# Side-chain swaps in a nanobody designed against FliT

The target is the flagellar biosynthesis protein FliT from an unclassified Erwinia.

Target sequence: MKLAPSLQQNYQHLLQLSQTMLRLANQGDWDTLVTEEAEYAATVKRIEAVTVVTPLTPVALQQLRPLLRHLLDNEIEIRRLVKRRQDELGQLMNNNTQQKNVLKAYGNMAGNVLMHPTASR

Starting nanobody, numbered sequentially along its chain: QVQLQESGGGLVQAGGSLRLSCAASGTIFRLLAVGWYRQAPGKERELVASITSGGSTNYADSVKGRFTISRDNAKNTVYLQMNSLKPEDTAVYYCAVSVGTYIPSPDELDYWGQGTQVTVSS

The two are predicted to dock like this:
């Protein structure tokens, strides 16, 4: 398979971003993940723009299969990790609400800060 | 897992038209080939139409000239415009994505939608 050099570079860049994003998701570095996701999406758009003008041959598509599979698998795993984090945050907010209700029932000021059922604004 | 959601199915009279939509989640969807498949009761799932990331299309002989596949990557959606519908077009229609193939086969597809029923009455 022979891709144009710039297209090959973009696919390689996409793989590098995908792997970096997976590491960031595993580390819980969500702020950096958002930044890298923006570049990932921009790189996808650059590839799309080139392939609309110059469609890939069937041979080139077949040779890209392992890379595209890797990208898809990483997107799925990243989405799973993000979902897990969202659920954990939801449970922490529920636990804080339950803790506030217990304190309210005893009539104690265990803390001197207002607590809300939904934790933050 | 890539989530694919079909819509637009329903009951229509022969000669009528329907437009199916396949909405996808995921950033690389616009780089993947997408196919519409159908399965009538008691039959195997068969390819109806496919479209590559670059927009190249392929159609089953039974639907050529009547069906048109297209994609709108800004909306992450692939469409199947079905005109001049016949009772033999009655089936559950599925969208699916394939990684790096020109003409996806059912054995090589990675992800399928849940399907949408199309019923064509005489």
């Amino acid at each position: 398979m022979k891709l144009a050099p710039s297209l090959q570079q973009n696919y390689q860049h996409l793989l590098q971003l995908s792997q970096t994003m997976l590491r960031l998701a595993n580390q819980g570095d969500w702020d950096t993940l958002v930044t890298e996701e923006a570049e990932y999406a921009a790189t996808v758009k650059r590839i799309e723009a080139v392939t609309v003008v110059t469609p890939l041959t069937p041979v080139a598509l077949q040779q890209l299969r392992p890379l595209l599979r890797h990208l898809l698998d990483n997107e799925i795993e990243i989405r799973r990790l993000v979902k897990r984090r969202q659920d954990e945050l939801g449970q922490l907010m529920n636990n804080n609400t339950q803790q506030k209700n217990v304190l309210k029932a005893y009539g104690n000021m265990a803390g001197n800060v207002l607590m809300h059922p939904t934790a933050s604004r | 897992q890539v989530q694919l959601q079909e819509s637009g199915g329903g009951l229509v009279q022969a000669g009528g038209s329907l437009r199916l939509s396949c909405a996808a989640s995921g950033t690389i969807f616009r780089l993947l080939a997408v196919g519409w498949y159908r399965q009538a009761p008691g039959k195997e799932r068969e390819l109806v139409a496919s479209i590559t990331s670059g927009g190249s299309t392929n159609y089953a002989d039974s639907v050529k000239g009547r069906f048109t596949i297209s994609r709108d990557n800004a909306k992450n959606t692939v469409y199947l415009q079905m005109n001049s519908l016949k009772p033999e077009d009655t089936a559950v229609y599925y969208c699916a994505v394939s990684v790096g193939t020109y003409i996806p086969s059912p054995d090589e597809l990675d992800y399928w939608g849940q399907g949408t029923q199309v019923t064509v009455s005489s």

All structures and outcomes here are computed rather than measured, with each effect drawn from a comparison of predicted interfaces.

## Candidate 1: L31F

With L31F, the binder is predicted to underperform the starting design. In CDR1, L31 rests against the target's V44, I47 and E48. Phenylalanine keeps the first two and reaches target Y11 and L68, but loses E48, while the binder's T27 comes away from target A41 and V44. The ring probably makes room for itself at the expense of the surrounding loop, and leucine stays.

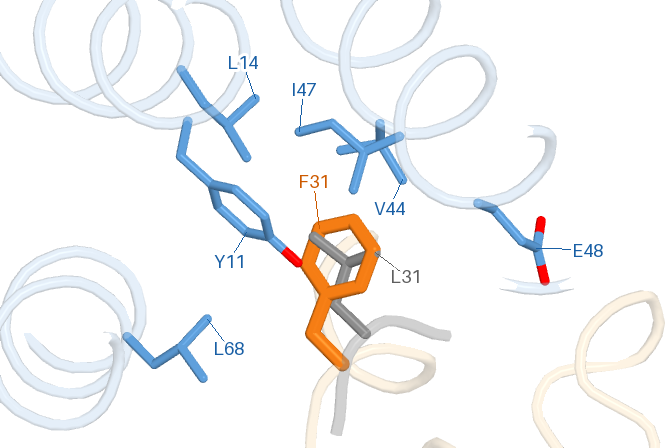
L31F, with the old side chain in gray, the new one in orange, and target residues including Y11, V44, I47 and L68 in blue. Only one of the repeated predictions is pictured each time, with dashes for its possible hydrogen bonds; a bond that most other predictions lack is treated as absent in the text.

## Candidate 2: T101S

The verdict on T101S is essentially unchanged predicted binding. Threonine at this CDR3 position only grazes the target's R65, whereas serine lies against target L61. Dropping a methyl group while keeping the hydroxyl seems to be an even trade, and the swap is not adopted here.

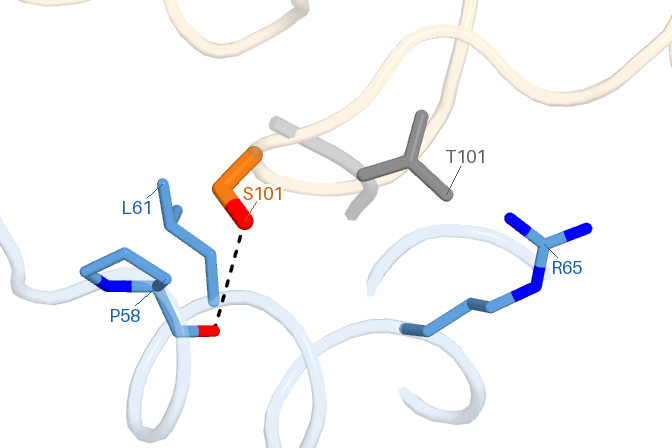
T101S beside the target's P58, L61 and R65.

## Candidate 3: G26P+R30L+L31I+Y111M

Under G26P+R30L+L31I+Y111M, interaction with the target is expected to be strongly disfavoured. The variant cannot be placed reliably on FliT, so only the old contacts offer clues.

In CDR1, R30 forms a salt bridge with target E48 that leucine cannot make. G26 sits lightly against target E75 and R79, and proline would restrict its backbone, while isoleucine reshapes the side chain facing target V44 and I47. In CDR3, methionine replaces a ring lying on target L72 and I76. Any of these could contribute, and all four are discarded.

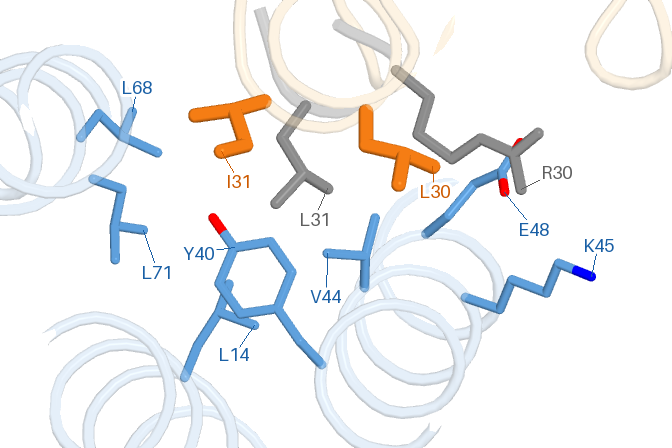
L31I and R30L, with the variant laid onto the earlier design's pose, near target residues including V44, K45 and E48.

## Candidate 4: L31W

Here the swap is L31W, and modelled binding is greatly diminished by it. Leucine's fit against the target's V44, I47 and E48 gives way to a complex with no dependable arrangement. Since phenylalanine hurts and the larger tryptophan hurts more, space at this site appears limited. The starting design remains the best so far.

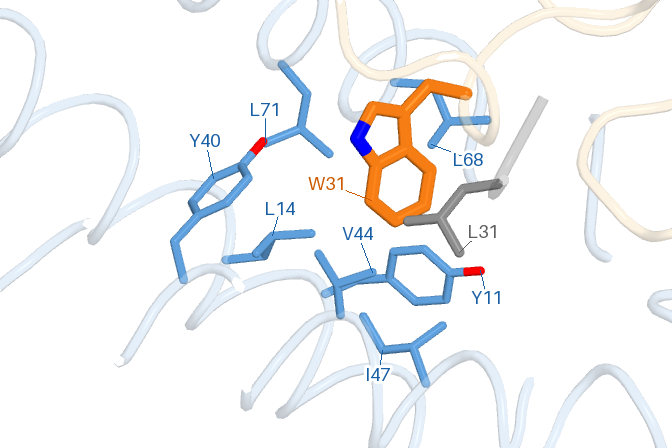
L31W among target residues including Y11, Y40, V44, I47 and L68.

## Candidate 5: Y102L

In the Y102L variant, predicted recognition of the target is about equal to that of the best design so far. The CDR3 tyrosine leans on target P58, while leucine finds no lasting partner, and the binder's I28 also loses touch with target Y40. Those contacts seem to matter little in this setting. With nothing gained, tyrosine stays.

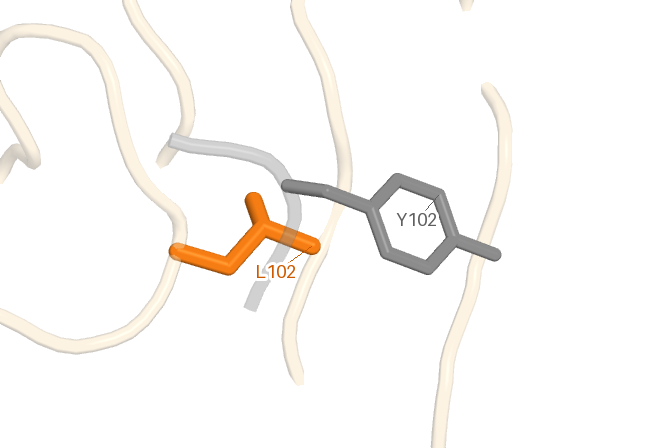
Y102L, with the old binder laid onto the new pose and no target residue close enough to draw.

## Candidate 6: V34A+T101S+P104Q+P106E

With V34A+T101S+P104Q+P106E, the binder is predicted to outperform the best design so far. Only position 101 changes its contacts, trading a faint brush with target R65 for packing against target P58. Position 34 in CDR1 and positions 104 and 106 in CDR3 have no consistent contact with FliT before or after.

Replacing two prolines could let CDR3 settle differently, and alanine could alter packing within the nanobody. T101S alone was neutral, however, and the others are not isolated, so no single swap earns the credit. All four are carried forward.

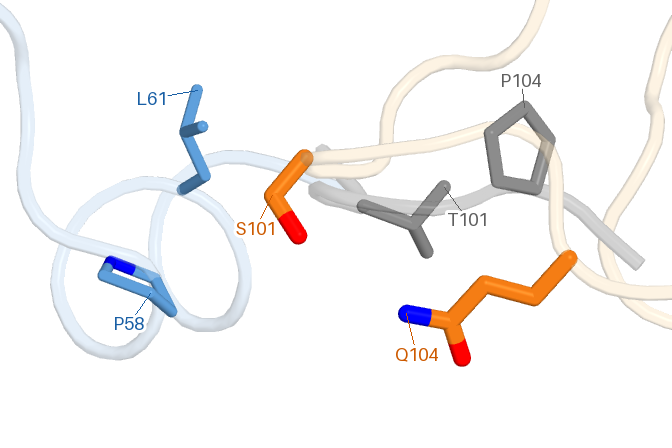
T101S and P104Q with the target's P58 and L61, the old binder laid onto the new pose.

## Candidate 7: V99D

The verdict on V99D is reduced predicted binding. In CDR3, V99 nestles against the target's R65 and L68. Aspartate stays against R65 and forms a salt bridge with it, but gives up L68. A charged group is costly to pull out of water, and the new ion pair probably fails to repay that cost on a partly nonpolar surface. Valine is retained.

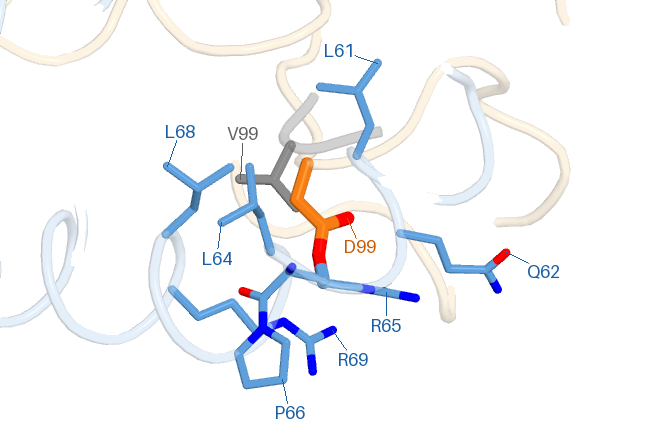
V99D facing target residues including R65, L68 and R69.

## Candidate 8: Y102I

Under Y102I, interaction with the target is expected to be largely unaffected. In the best design so far, the binder's Y102 has no stable contact with FliT, and isoleucine makes none either. There seems to be little to lose in this pose, and the swap is left behind.

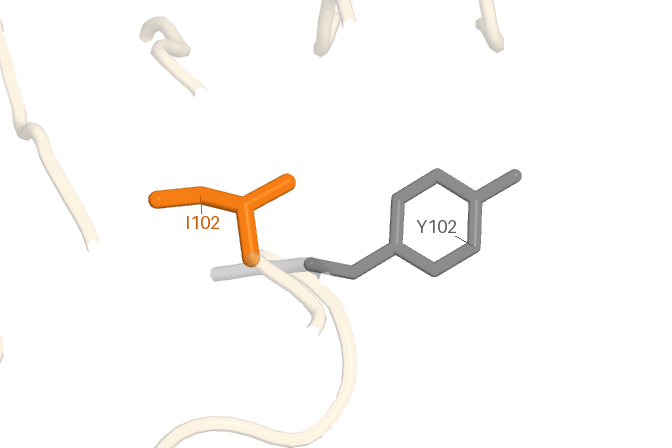
Y102I, with no target residue near enough to be shown.

## Candidate 9: L109V

Here the swap is L109V, and computed binding is enhanced by it. Neither leucine nor valine at this CDR3 position steadily touches the target, so the contacts do not explain the gain. A shorter side chain that branches next to the backbone might influence the loop's shape, though that is conjecture. V109 joins the design.

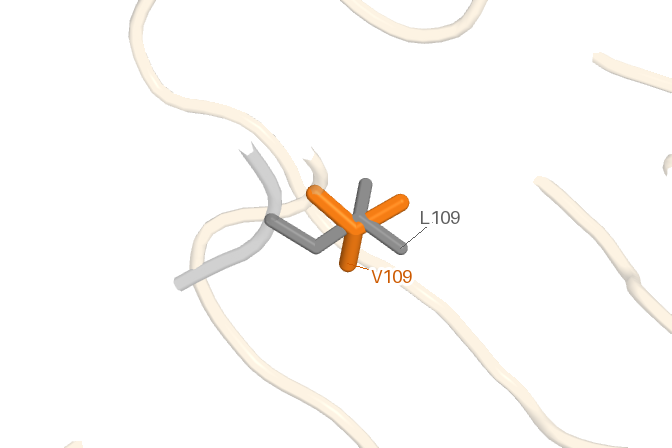
L109V, with no target residue within drawing range.

## Candidate 10: D110E

In the D110E variant, predicted recognition is poorer than in the best design so far. Both acids form salt bridges from CDR3 to the target's R65 and R69. The difference appears at target R79, which loses a hydrogen bond with the binder's S25 and gains one with the backbone of its Q1. Glutamate's extra methylene may nudge the binder as it preserves the same charge pairs. Aspartate stays.

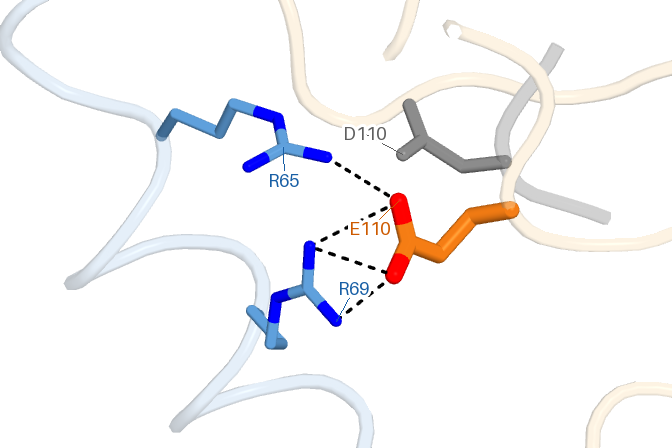
D110E with the target's R65 and R69.

## Candidate 11: S105T

With S105T, the binder is predicted to perform much like the best design so far. This CDR3 residue makes no persistent target contact in either form. An extra methyl group apparently makes little difference there, and serine is kept.

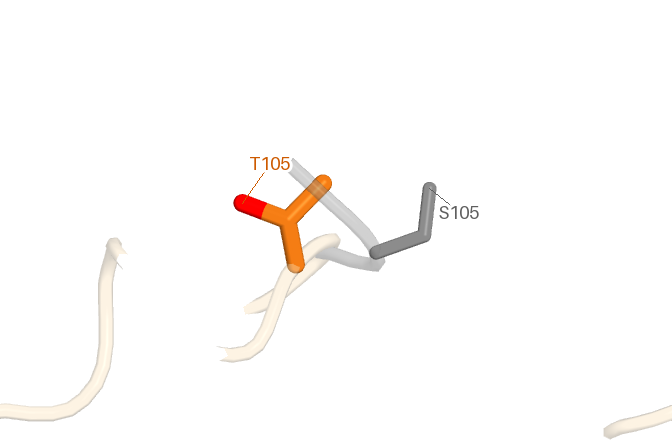
S105T, with no target residue close enough to appear.

## Candidate 12: L32I

The verdict on L32I is weaker modelled binding. In CDR1, L32 sits against target L72, whereas isoleucine only skims L68 and L72. The binder also loses the hydrogen bond from S25 to target R79 and the packing of R30 on target K45, although its Y111 gains a hydrogen bond to target D73 and contact with I76.

The two side chains are equal in size, so moving the branch toward the backbone likely spoils the fit. The design keeps leucine.

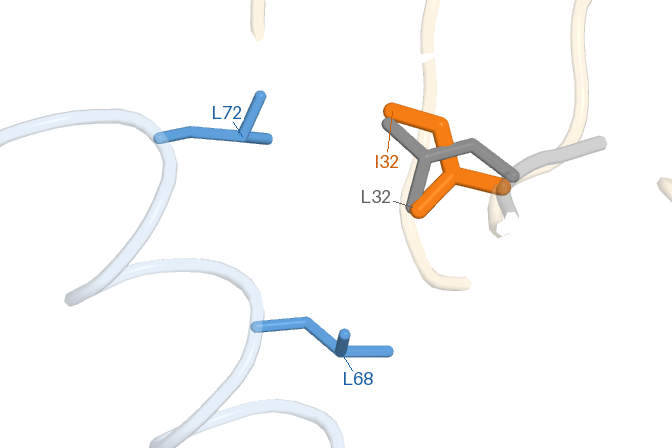
L32I next to the target's L68 and L72.

## Candidate 13: S101I

Under S101I, interaction with the target is expected to be disfavoured. The CDR3 serine now only brushes target P58 and L61, and isoleucine packs against both, so the contacts alone do not account for the loss. Serine and threonine performed alike earlier, which suggests that this spot suits a small, hydroxyl-bearing residue better than a larger greasy one. S101 remains.

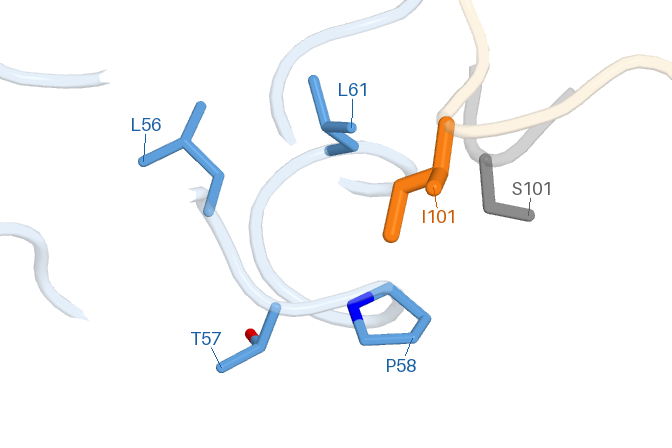
S101I near the target's L56, T57, P58 and L61.

## Candidate 14: V99E

Here the swap is V99E, and predicted binding is diminished by it. Glutamate keeps valine's contacts with target R65 and L68, extends to R69 and L72, and forms a salt bridge with R69. Yet both acids have now fared worse despite pairing with an arginine. The likely lesson is that this site favors a compact nonpolar side chain, even with positive charges nearby, and valine stays.

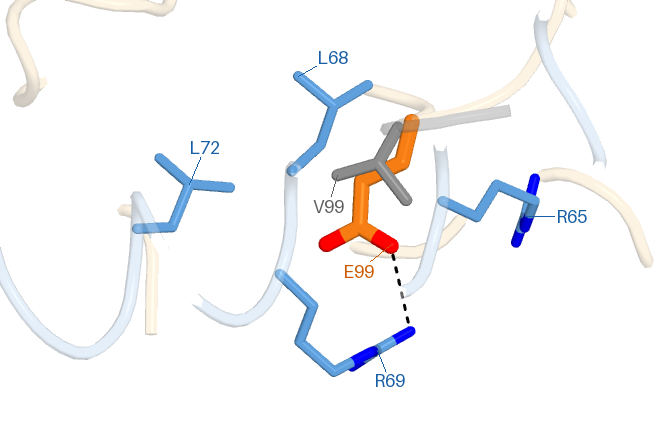
V99E among the target's R65, L68, R69 and L72.

## Candidate 15: G100M

In the G100M variant, computed recognition is poorer than in the best design so far. The CDR3 glycine makes only glancing contact with target L61 and R65. Methionine presses on L61, Q62 and R65, but the binder shifts and loses two hydrogen bonds, from its S25 to target R79 and from its N73 to target E48. Accommodating a side chain here seems to disturb distant parts of the interface, and glycine is retained.

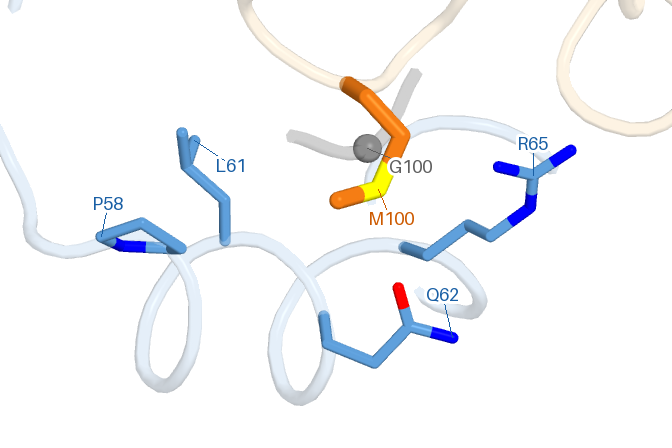
G100M with the target's P58, L61, Q62 and R65.

## Candidate 16: A33P

With A33P, the binder is predicted to outperform the best design so far. Alanine at this CDR1 position has no regular partner on FliT, while proline's ring rests on target L61. CDR3 gains hydrogen bonds too: the backbone of V99 to target R65, the backbone of G100 to that of target Q62, and Y102 to the backbone of target L56. The bond from binder S25 to target R79 is lost.

Proline adds nonpolar surface and stiffens the chain, which may help seat the neighbouring loop. The swap is carried forward.

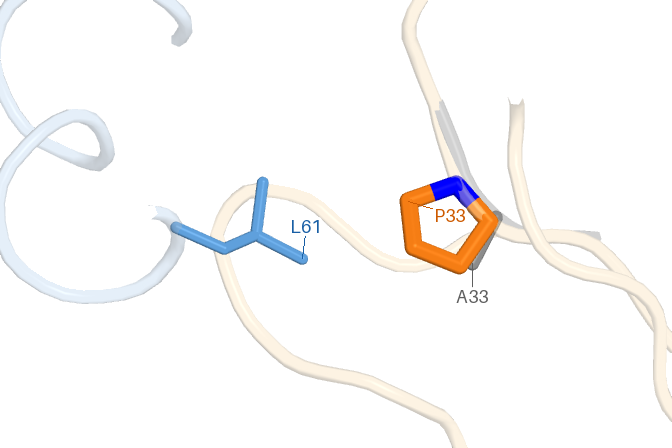
A33P beside the target's L61.

## Candidate 17: Y102R

The verdict on Y102R is reduced predicted binding. Tyrosine now hydrogen-bonds to the backbone of target L56 and lies against P58 and L61, and the flexible, charged arginine holds none of these contacts. Earlier swaps here were neutral, but they used nonpolar residues and came when the tyrosine was less engaged. Its value probably depends on how the loop is seated. Y102 stays.

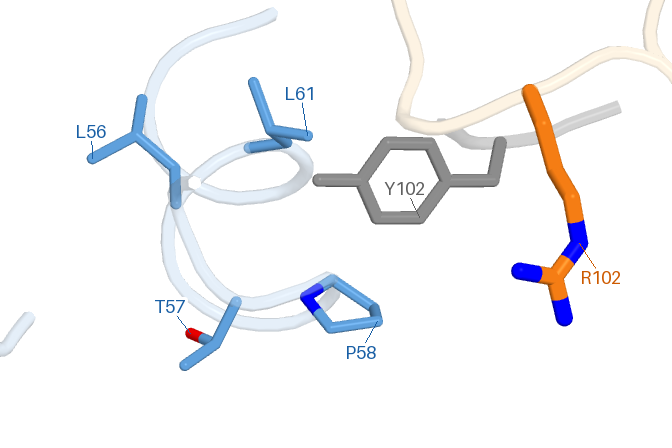
Y102R near the target's L56, T57, P58 and L61.

## Candidate 18: G100I

Under G100I, interaction with the target is expected to be strongly disfavoured. Glycine's backbone hydrogen bond with target Q62 disappears, and isoleucine scarcely meets L61, Q62 and R65. The flanking bonds from binder V99 to target R65 and from binder Y102 to target L56 go too, as does the packing of R30 on target K45. Together with the methionine result, this suggests that a bulky side chain blocks the loop's close approach. The swap is dropped.

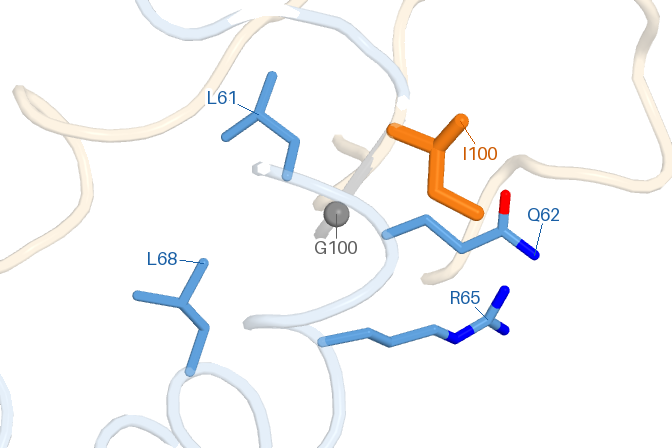
G100I facing the target's L61, Q62, R65 and L68.

## What FliT wants from a binder

The best design overall is candidate 16, which carries A33P+V34A+T101S+P104Q+P106E+L109V. Its predicted binding is far better than that of the starting design, and its interface is modelled with confidence.

Final sequence: QVQLQESGGGLVQAGGSLRLSCAASGTIFRLLPAGWYRQAPGKERELVASITSGGSTNYADSVKGRFTISRDNAKNTVYLQMNSLKPEDTAVYYCAVSVGSYIQSEDEVDYWGQGTQVTVSS

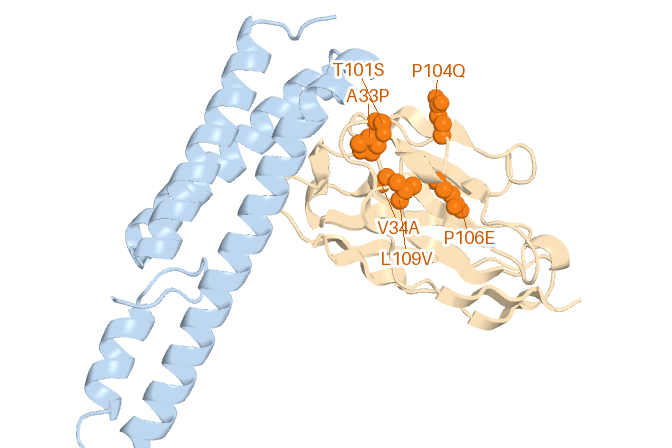
The whole final complex, with the target in pale blue, the binder in pale orange and the side chains that differ from the start as orange spheres.

In CDR1, the predictions favor moderately sized nonpolar side chains of the right shape: L31 against target V44 and I47, L32 near target L68 and L72, and P33 on target L61. Around them, the binder's T27 and I28 pack on target Y40 and bond to E75 through their backbones, while its R30 and N73 engage target E48. None of those four was swapped alone, so their individual importance is uncertain.

In CDR3, the predictions favor valine at 99 against target R65 and L68, glycine at 100 for backbone pairing with target Q62, and a small polar residue at 101. They also favor tyrosine at 102 once it can reach target L56, and the shorter acid, aspartate, at 110 opposite target R65. Loop positions without direct contacts can help as well, as L109V shows.

The swaps to avoid, by these predictions, are large aromatic rings at binder position 31, isoleucine at 32 or 101, acids at 99, bulk at 100, arginine at 102 and glutamate at 110. Several of these add contacts or salt bridges and still fare worse, so this surface appears to reward side chains that let both loops sit close to its helices.